# Mutations in a nanobody designed against a DUF4160 protein

The target was a DUF4160 domain-containing protein from Haliscomenobacter.

Target sequence: MPIIGKIKGIILRMFFGDHTPPHFHASNNENEGLFKIEDLEMFKGDLNSKDQKKVKKWAEPRKTKLKDMWDSQDIQNID

Starting nanobody, numbered sequentially along the chain: EVQLVESGGGLVKPGGSLRLSCAASGFTSSPDQMAWFRQAPGKEREFVSAIFLSGSTSYADSVKGRFTISRDNAKNSLYLQMNSLRAEDTAVYYCAAAANDSSGNAITYWGQGTLVTVSS

The two are predicted to dock like this:
Amino acid sequence: MPIIGKIKGIILRMFFGDHTPPHFHASNNENEGLFKIEDLEMFKGDLNSKDQKKVKKWAEPRKTKLKDMWDSQDIQNID
Amino acid sequence: EVQLVESGGGLVKPGGSLRLSCAASGFTSSPDQMAWFRQAPGKEREFVSAIFLSGSTSYADSVKGRFTISRDNAKNSLYLQMNSLRAEDTAVYYCAAAANDSSGNAITYWGQGTLVTVSS
């Protein structure tokens, strides 16, 4: 799976695909969440609130890159 | 070196069918996701369809029910069966592959494109 970033215990991924809203995936060993790029909130999945906060913190300074990457579909690591 | 080469484009009348192929080479293992994109003159490149290594598929709403994506993981080949073609399907169609590079970082590979023209 294409890895766009890593944080402690969490892997961030993006896929080709057009299901709106624009989103990315975050997973740990057991659970996964889908996060809207627009507000950086989980809208599907089962990551706990501690891991959701880690994902949001990682994503906030990268929001423009996440949006540009979603729009172009040129998926890359953005750490 | 990874290469993606599309084929099967051409001129077809509305209501007709075409089958696109993409031959992938240079991968040490099958890419996680392969996809078709298209770009019409004067427009941004847009998503058409994707297929995961698992066989799970997705489609843009504009092609759902008319296009079928498939892949042959043994050959690293990607296909798009296009039925009930319309003038608005006219575009250069690109094969794409999403993988991780040797450092484990996401990378997208793009083909050169194959032209599909739907005209009466």

All structures and binding effects described here were computed, and only experiments could confirm them.

Trial 1. The starting nanobody, as the first template, received Q33V in CDR1 and A97D in CDR3. Q33 had packed against target F16 and hydrogen-bonded to its backbone, while A97 only grazed that residue. The result was a large predicted loss, and the template stayed unchanged. No reliable pose emerged, but valine cannot make glutamine's side-chain hydrogen bond, and a charge near F16 may have added to the cost.

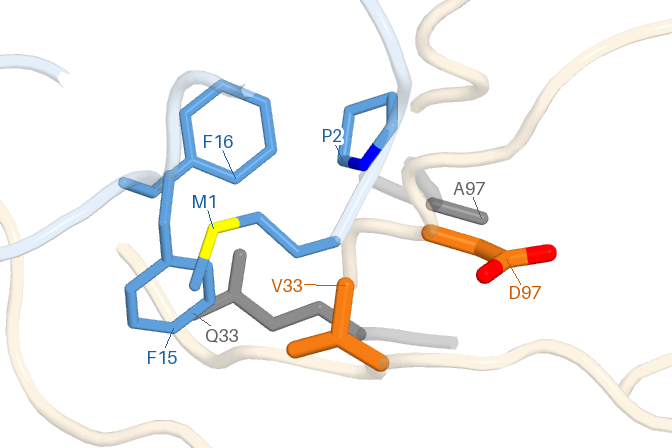
Q33V and A97D near target F15 and F16, with old side chains in gray, new ones in orange and target residues in blue. In every panel, a dashed line is a polar contact in that particular model; a bond that most other predictions lack is treated as absent in the text.

Trial 2. A98P and T108V both altered CDR3. A98 had rested on target F16, while T108 touched target F16 and D74 and hydrogen-bonded to the I75 backbone through both main chain and side chain. The pair was dropped after a predicted loss. Its placement was uncertain, though removing the threonine hydroxyl or constraining the loop with proline could each have hurt.

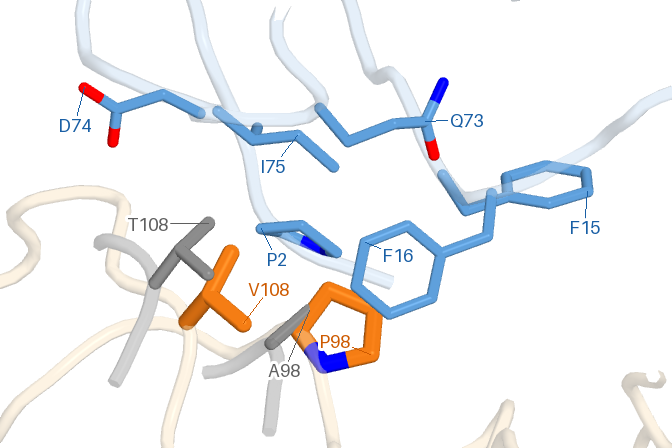
T108V and A98P beside target F16, D74 and I75.

Trial 3. A98V and A106I enlarged two CDR3 alanines. A98 had contacted target F16, and A106 sat among target P2, I3, I4, I75 and Q76, its backbone bonded to those of I3 and N77. Predicted binding fell sharply, so neither mutation was kept. The complex could not be modelled with confidence. Isoleucine may have been too bulky for a spot where the main chains approached so closely.

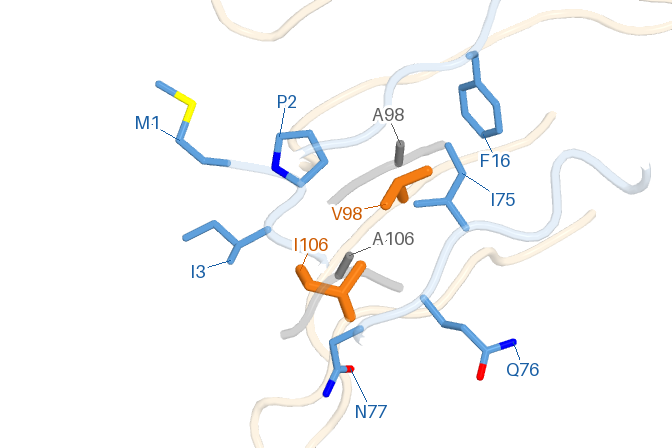
A106I and A98V among target P2, I3, F16, I75 and N77.

Trial 4. F52I in CDR2 was combined with N100W in CDR3. F52 had lain against target M1 and F15, and N100 hydrogen-bonded to the target backbone at M1 and I3. A large predicted loss left the template in place. With no dependable pose, the cause could only be inferred: an aromatic contact was given up, and a bulky ring replaced a small polar group suited to exposed backbone.

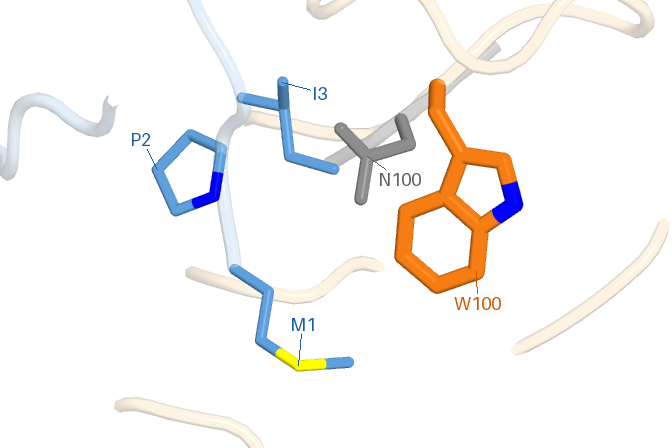
N100W next to target M1, P2 and I3.

Trial 5. Q33W and the CDR2 mutation A50L put larger hydrophobic residues near target F16. Q33 had both packed and hydrogen-bonded there, whereas A50 made only glancing contact. This variant was discarded with a heavy predicted loss. It found no convincing position on the target, perhaps because the added bulk filled space that F16 needed.

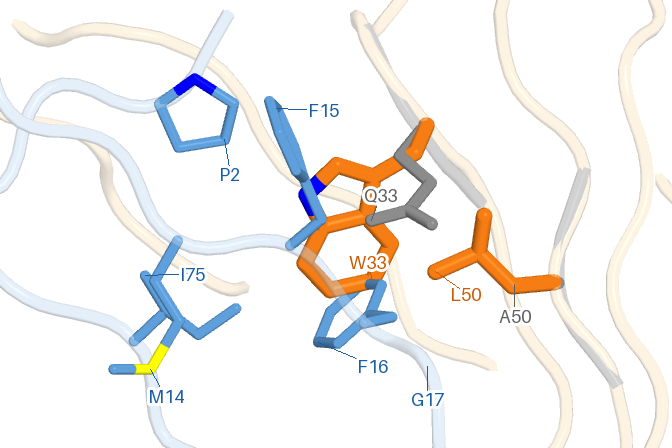
Q33W and A50L laid onto the template's pose, near target F15, F16 and G17.

Trial 6. N100D and N105R placed opposite charges in CDR3. N100 had bonded to the backbone of target M1 and I3, and N105 had touched and hydrogen-bonded to target N77. The pair produced a predicted gain and became the template. D100 kept the backbone bonds and added packing against target P2 and I3, while R105 preserved the N77 interactions. A closer fit at the target's N-terminus may have helped, but neither mutation was tested alone.

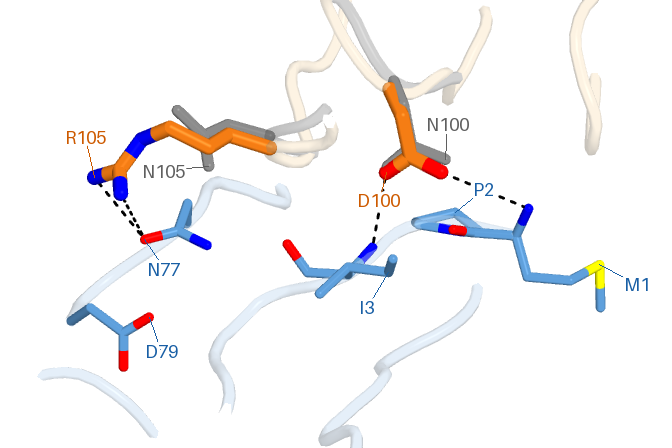
N100D and N105R with target M1, P2, I3, N77 and D79.

Trial 7. A50Y and D100Y introduced tyrosines where A50 had skimmed target F16 and D100 had engaged target M1, P2 and I3. The predicted loss was large, and both were rejected. Y50 reached target F16 and G17, but binder F47 lost its contact with F16, and binder Q33 its contact with target F15. Y100 bonded only to M1, and binder A106 lost its backbone bond to I3. The rings seemed to have made room for themselves by disturbing their neighbours.

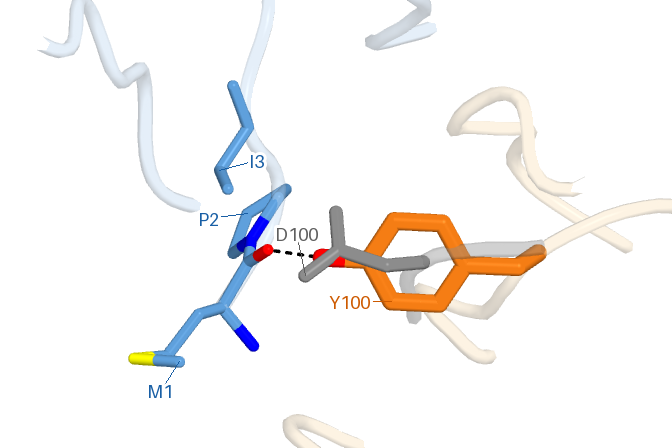
D100Y beside target M1, P2 and I3.

Trial 8. Q33V was tried again, now with A97F. In this template Q33 lay against target F15 and F16 and bonded to the F16 backbone, while A97 scarcely reached F16. The outcome was a large predicted loss, and the template stood. No trustworthy pose was available. The mutation shared with trial 1 cast suspicion on losing the glutamine, although position 97 had changed both times too.

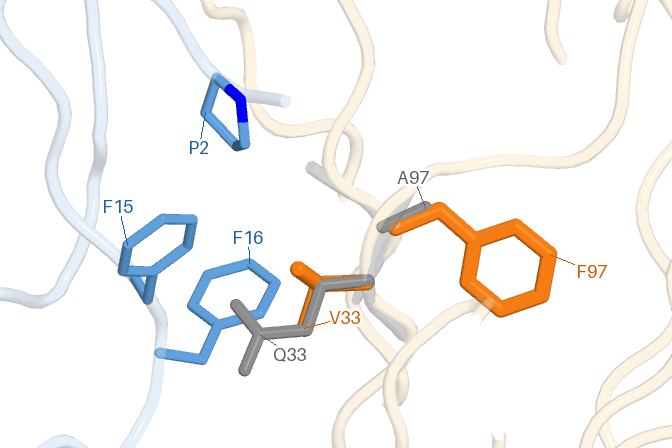
Q33V and A97F superimposed on the template's pose, with target P2, F15 and F16.

Trial 9. D32T in CDR1 accompanied A106T. D32 had touched target M1 and bonded to its backbone, and A106 nestled against target P2, I3, I4 and Q76, with main-chain bonds to I3 and N77. A predicted loss ruled the pair out. T32 kept the M1 contacts, but T106 lost I4 and Q76 and bonded to I3 through its side chain instead. Binder Q33 picked up target P2, while binder D100 lost its bonds to M1 and I3, suggesting that the loop had shifted to accommodate threonine.

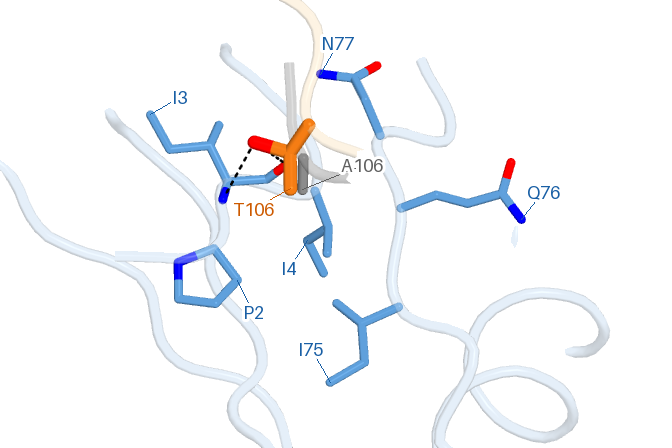
A106T among target P2, I3, I4, Q76 and N77.

Trial 10. A99S changed a CDR3 residue with no steady target contact, and R105D reversed the charge of one that touched and hydrogen-bonded to target N77. Together they incurred a large predicted loss and were not retained. Yet S99 still made no steady contact, D105 kept the N77 interactions, and only the contact of binder F52 with target M1 disappeared. The contacts did not explain so large an effect, though repulsion from nearby target D79 was one possibility.

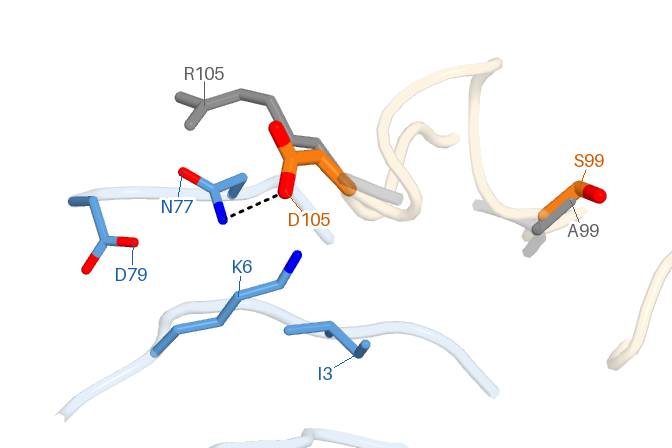
R105D and A99S with target I3, K6, N77 and D79.

Trial 11. A50F and F52W enlarged two CDR2 side chains, where A50 had brushed target F16 and F52 had covered target M1 and F15. The template was kept, as the variant showed a predicted loss. F50 met target F16, G17 and D18, while W52 retained only F15. Binder S58 gained a hydrogen bond to D18, but binder F47 moved from F16 and G17 onto D18. As in trial 7, a ring at position 50 appeared to compete with F47.

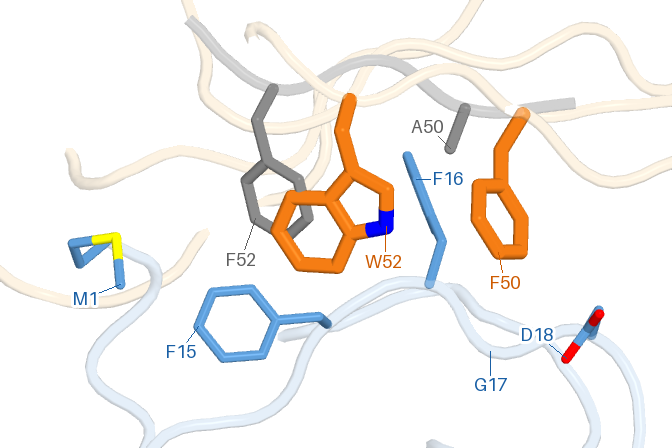
A50F and F52W near target M1, F15, F16, G17 and D18.

Trial 12. D32M replaced the aspartate that packed and hydrogen-bonded at target M1, and A96V enlarged a CDR3 alanine lying against target F16. A steep predicted loss followed, and neither was carried forward. The binding geometry was unresolved. Methionine probably could not reproduce the polar contact, and valine may have crowded F16.

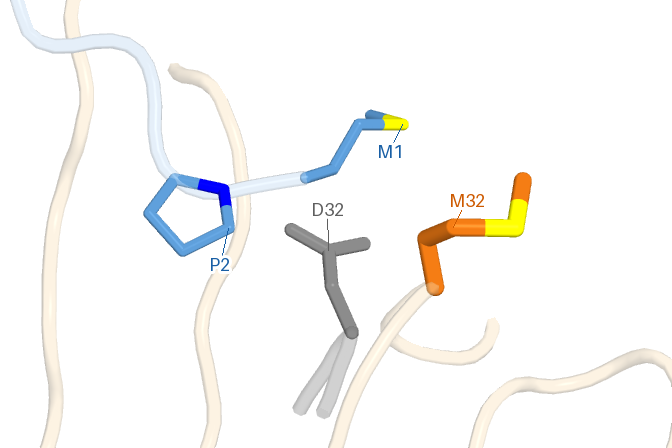
D32M beside target M1 and P2.

Trial 13. S58K in CDR2 was paired with A98L. S58 had hardly touched target G17, while A98 now contacted target P2 and F16. A predicted gain made this variant the template. L98 extended across target P2, F15, F16 and I75, whereas K58 stayed at the margin of F16 and G17. The gain came despite binder F52 leaving target M1, and binder D100 and R105 losing hydrogen bonds to target I3 and N77, respectively. Leucine filling a hydrophobic gap was the likeliest explanation, although a contribution from lysine could not be excluded.

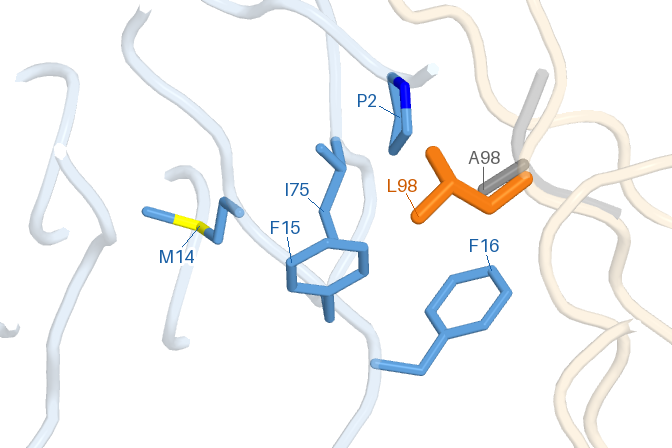
A98L among target P2, M14, F15, F16 and I75.

Trial 14. L98D and A106G changed the leucine spanning target P2, F15, F16 and I75 and the alanine tucked against target P2, I3 and Q76. They were set aside after a large predicted loss. No pose could be trusted, but burying a carboxylate among hydrophobic residues is usually costly, and glycine may have loosened the loop as well as removing a packed methyl group.

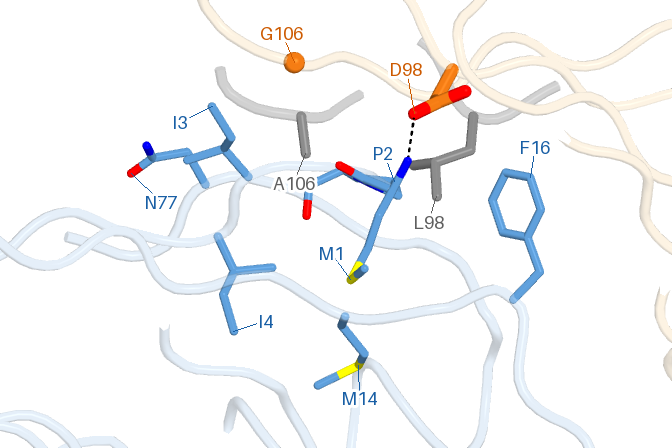
L98D and A106G with target P2, I3, M14, F16 and N77.

Trial 15. Q33I and M34Y altered neighbours in CDR1. Q33 had touched target F15 and F16 and bonded to the F16 backbone, while M34 made little contact with F16. The template remained, since the predicted loss was severe. The variant had no well-defined pose. Isoleucine lacks the glutamine amide, and because the residue at 34 usually points into the nanobody core, tyrosine may have disturbed the fold.

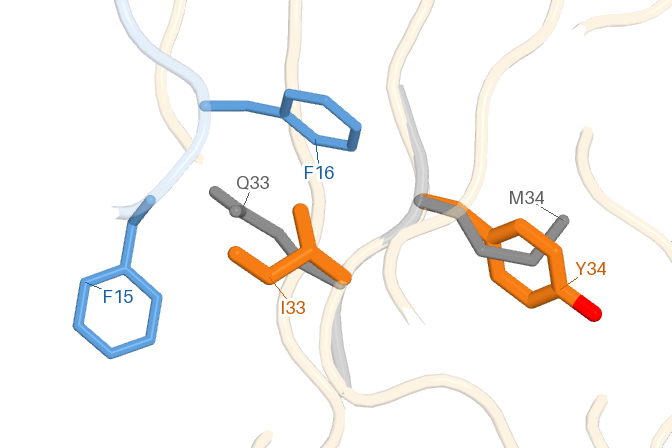
Q33I and M34Y overlaid on the template's pose, beside target F15 and F16.

Trial 16. Q33F was combined with A106T, changing both the glutamine at target F15 and F16 and the alanine whose backbone paired with target I3 and N77. This brought a large predicted loss and was not adopted. The model gave no reliable contacts. Losing the side-chain bond to F16 may have compounded the poor fit of threonine suggested by trial 9.

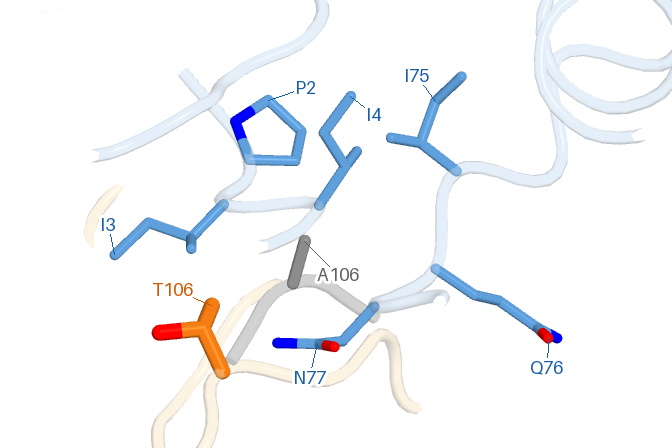
A106T near target P2, I3, I75, Q76 and N77.

Trial 17. D32P and R105P put prolines into CDR1 and CDR3. D32 had lain against target M1 and P2 and bonded to the M1 backbone, and R105 had rested on target N77. Predicted binding suffered a large loss, leaving the template as it was. P32 kept only P2, and P105 merely grazed target I3 and N77. Giving up the M1 and N77 contacts probably mattered, as might proline's restriction of both loops.

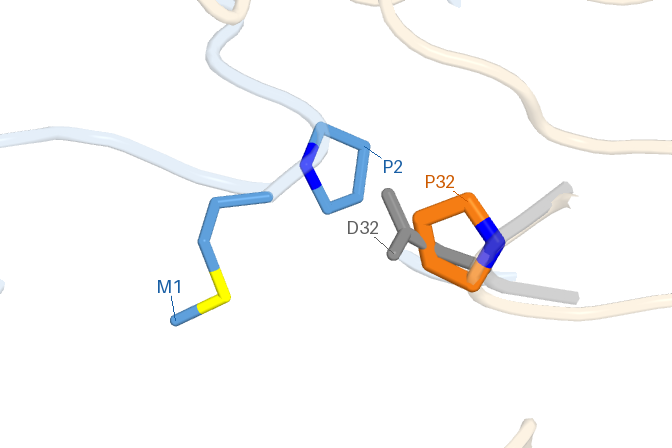
D32P next to target M1 and P2.

The best design was the template from trial 13, carrying S58K, A98L, N100D and N105R. It showed a large predicted gain over the starting nanobody, and its interface was modelled with confidence.

Final sequence: EVQLVESGGGLVKPGGSLRLSCAASGFTSSPDQMAWFRQAPGKEREFVSAIFLSGSTKYADSVKGRFTISRDNAKNSLYLQMNSLRAEDTAVYYCAALADDSSGRAITYWGQGTLVTVSS

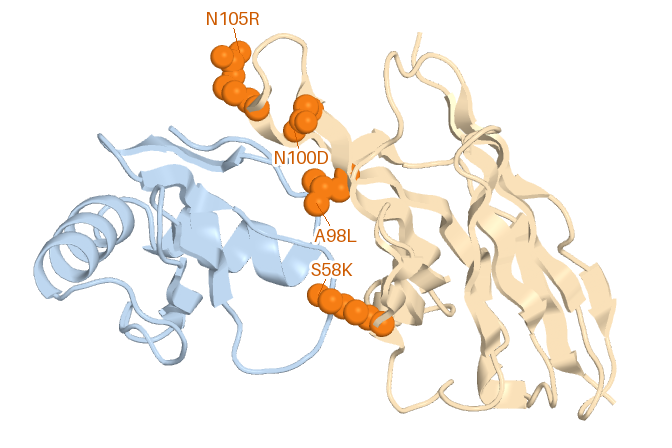
The final complex, with the target in pale blue, the binder in pale orange and side chains that differ from the start as orange spheres.

The predictions favored a binder that enclosed target F16 without crowding it. Small A35 and A96, aromatic F37 and F47, and L98 lined that site, with F52 against target F15. Binder Q33 and T108 combined packing on F16 with side-chain hydrogen bonds to the target backbone, and alanine at 106 suited the close main-chain pairing with target I3 and N77. Around the edge, the favored design had short polar aspartates at 32 and 100 near the target's N-terminus and arginine at 105 on target N77. Framework R45 and W110, never varied, hydrogen-bonded to target S72 and D74, respectively.

The predictions disfavored variants with hydrophobic replacements for Q33, extra bulk at 50, large rings at 100, aspartate at 98 or 105, prolines in the contacting loops, or any tested substitute for A106. Because the mutations always came in pairs, these preferences for single positions remained inferences.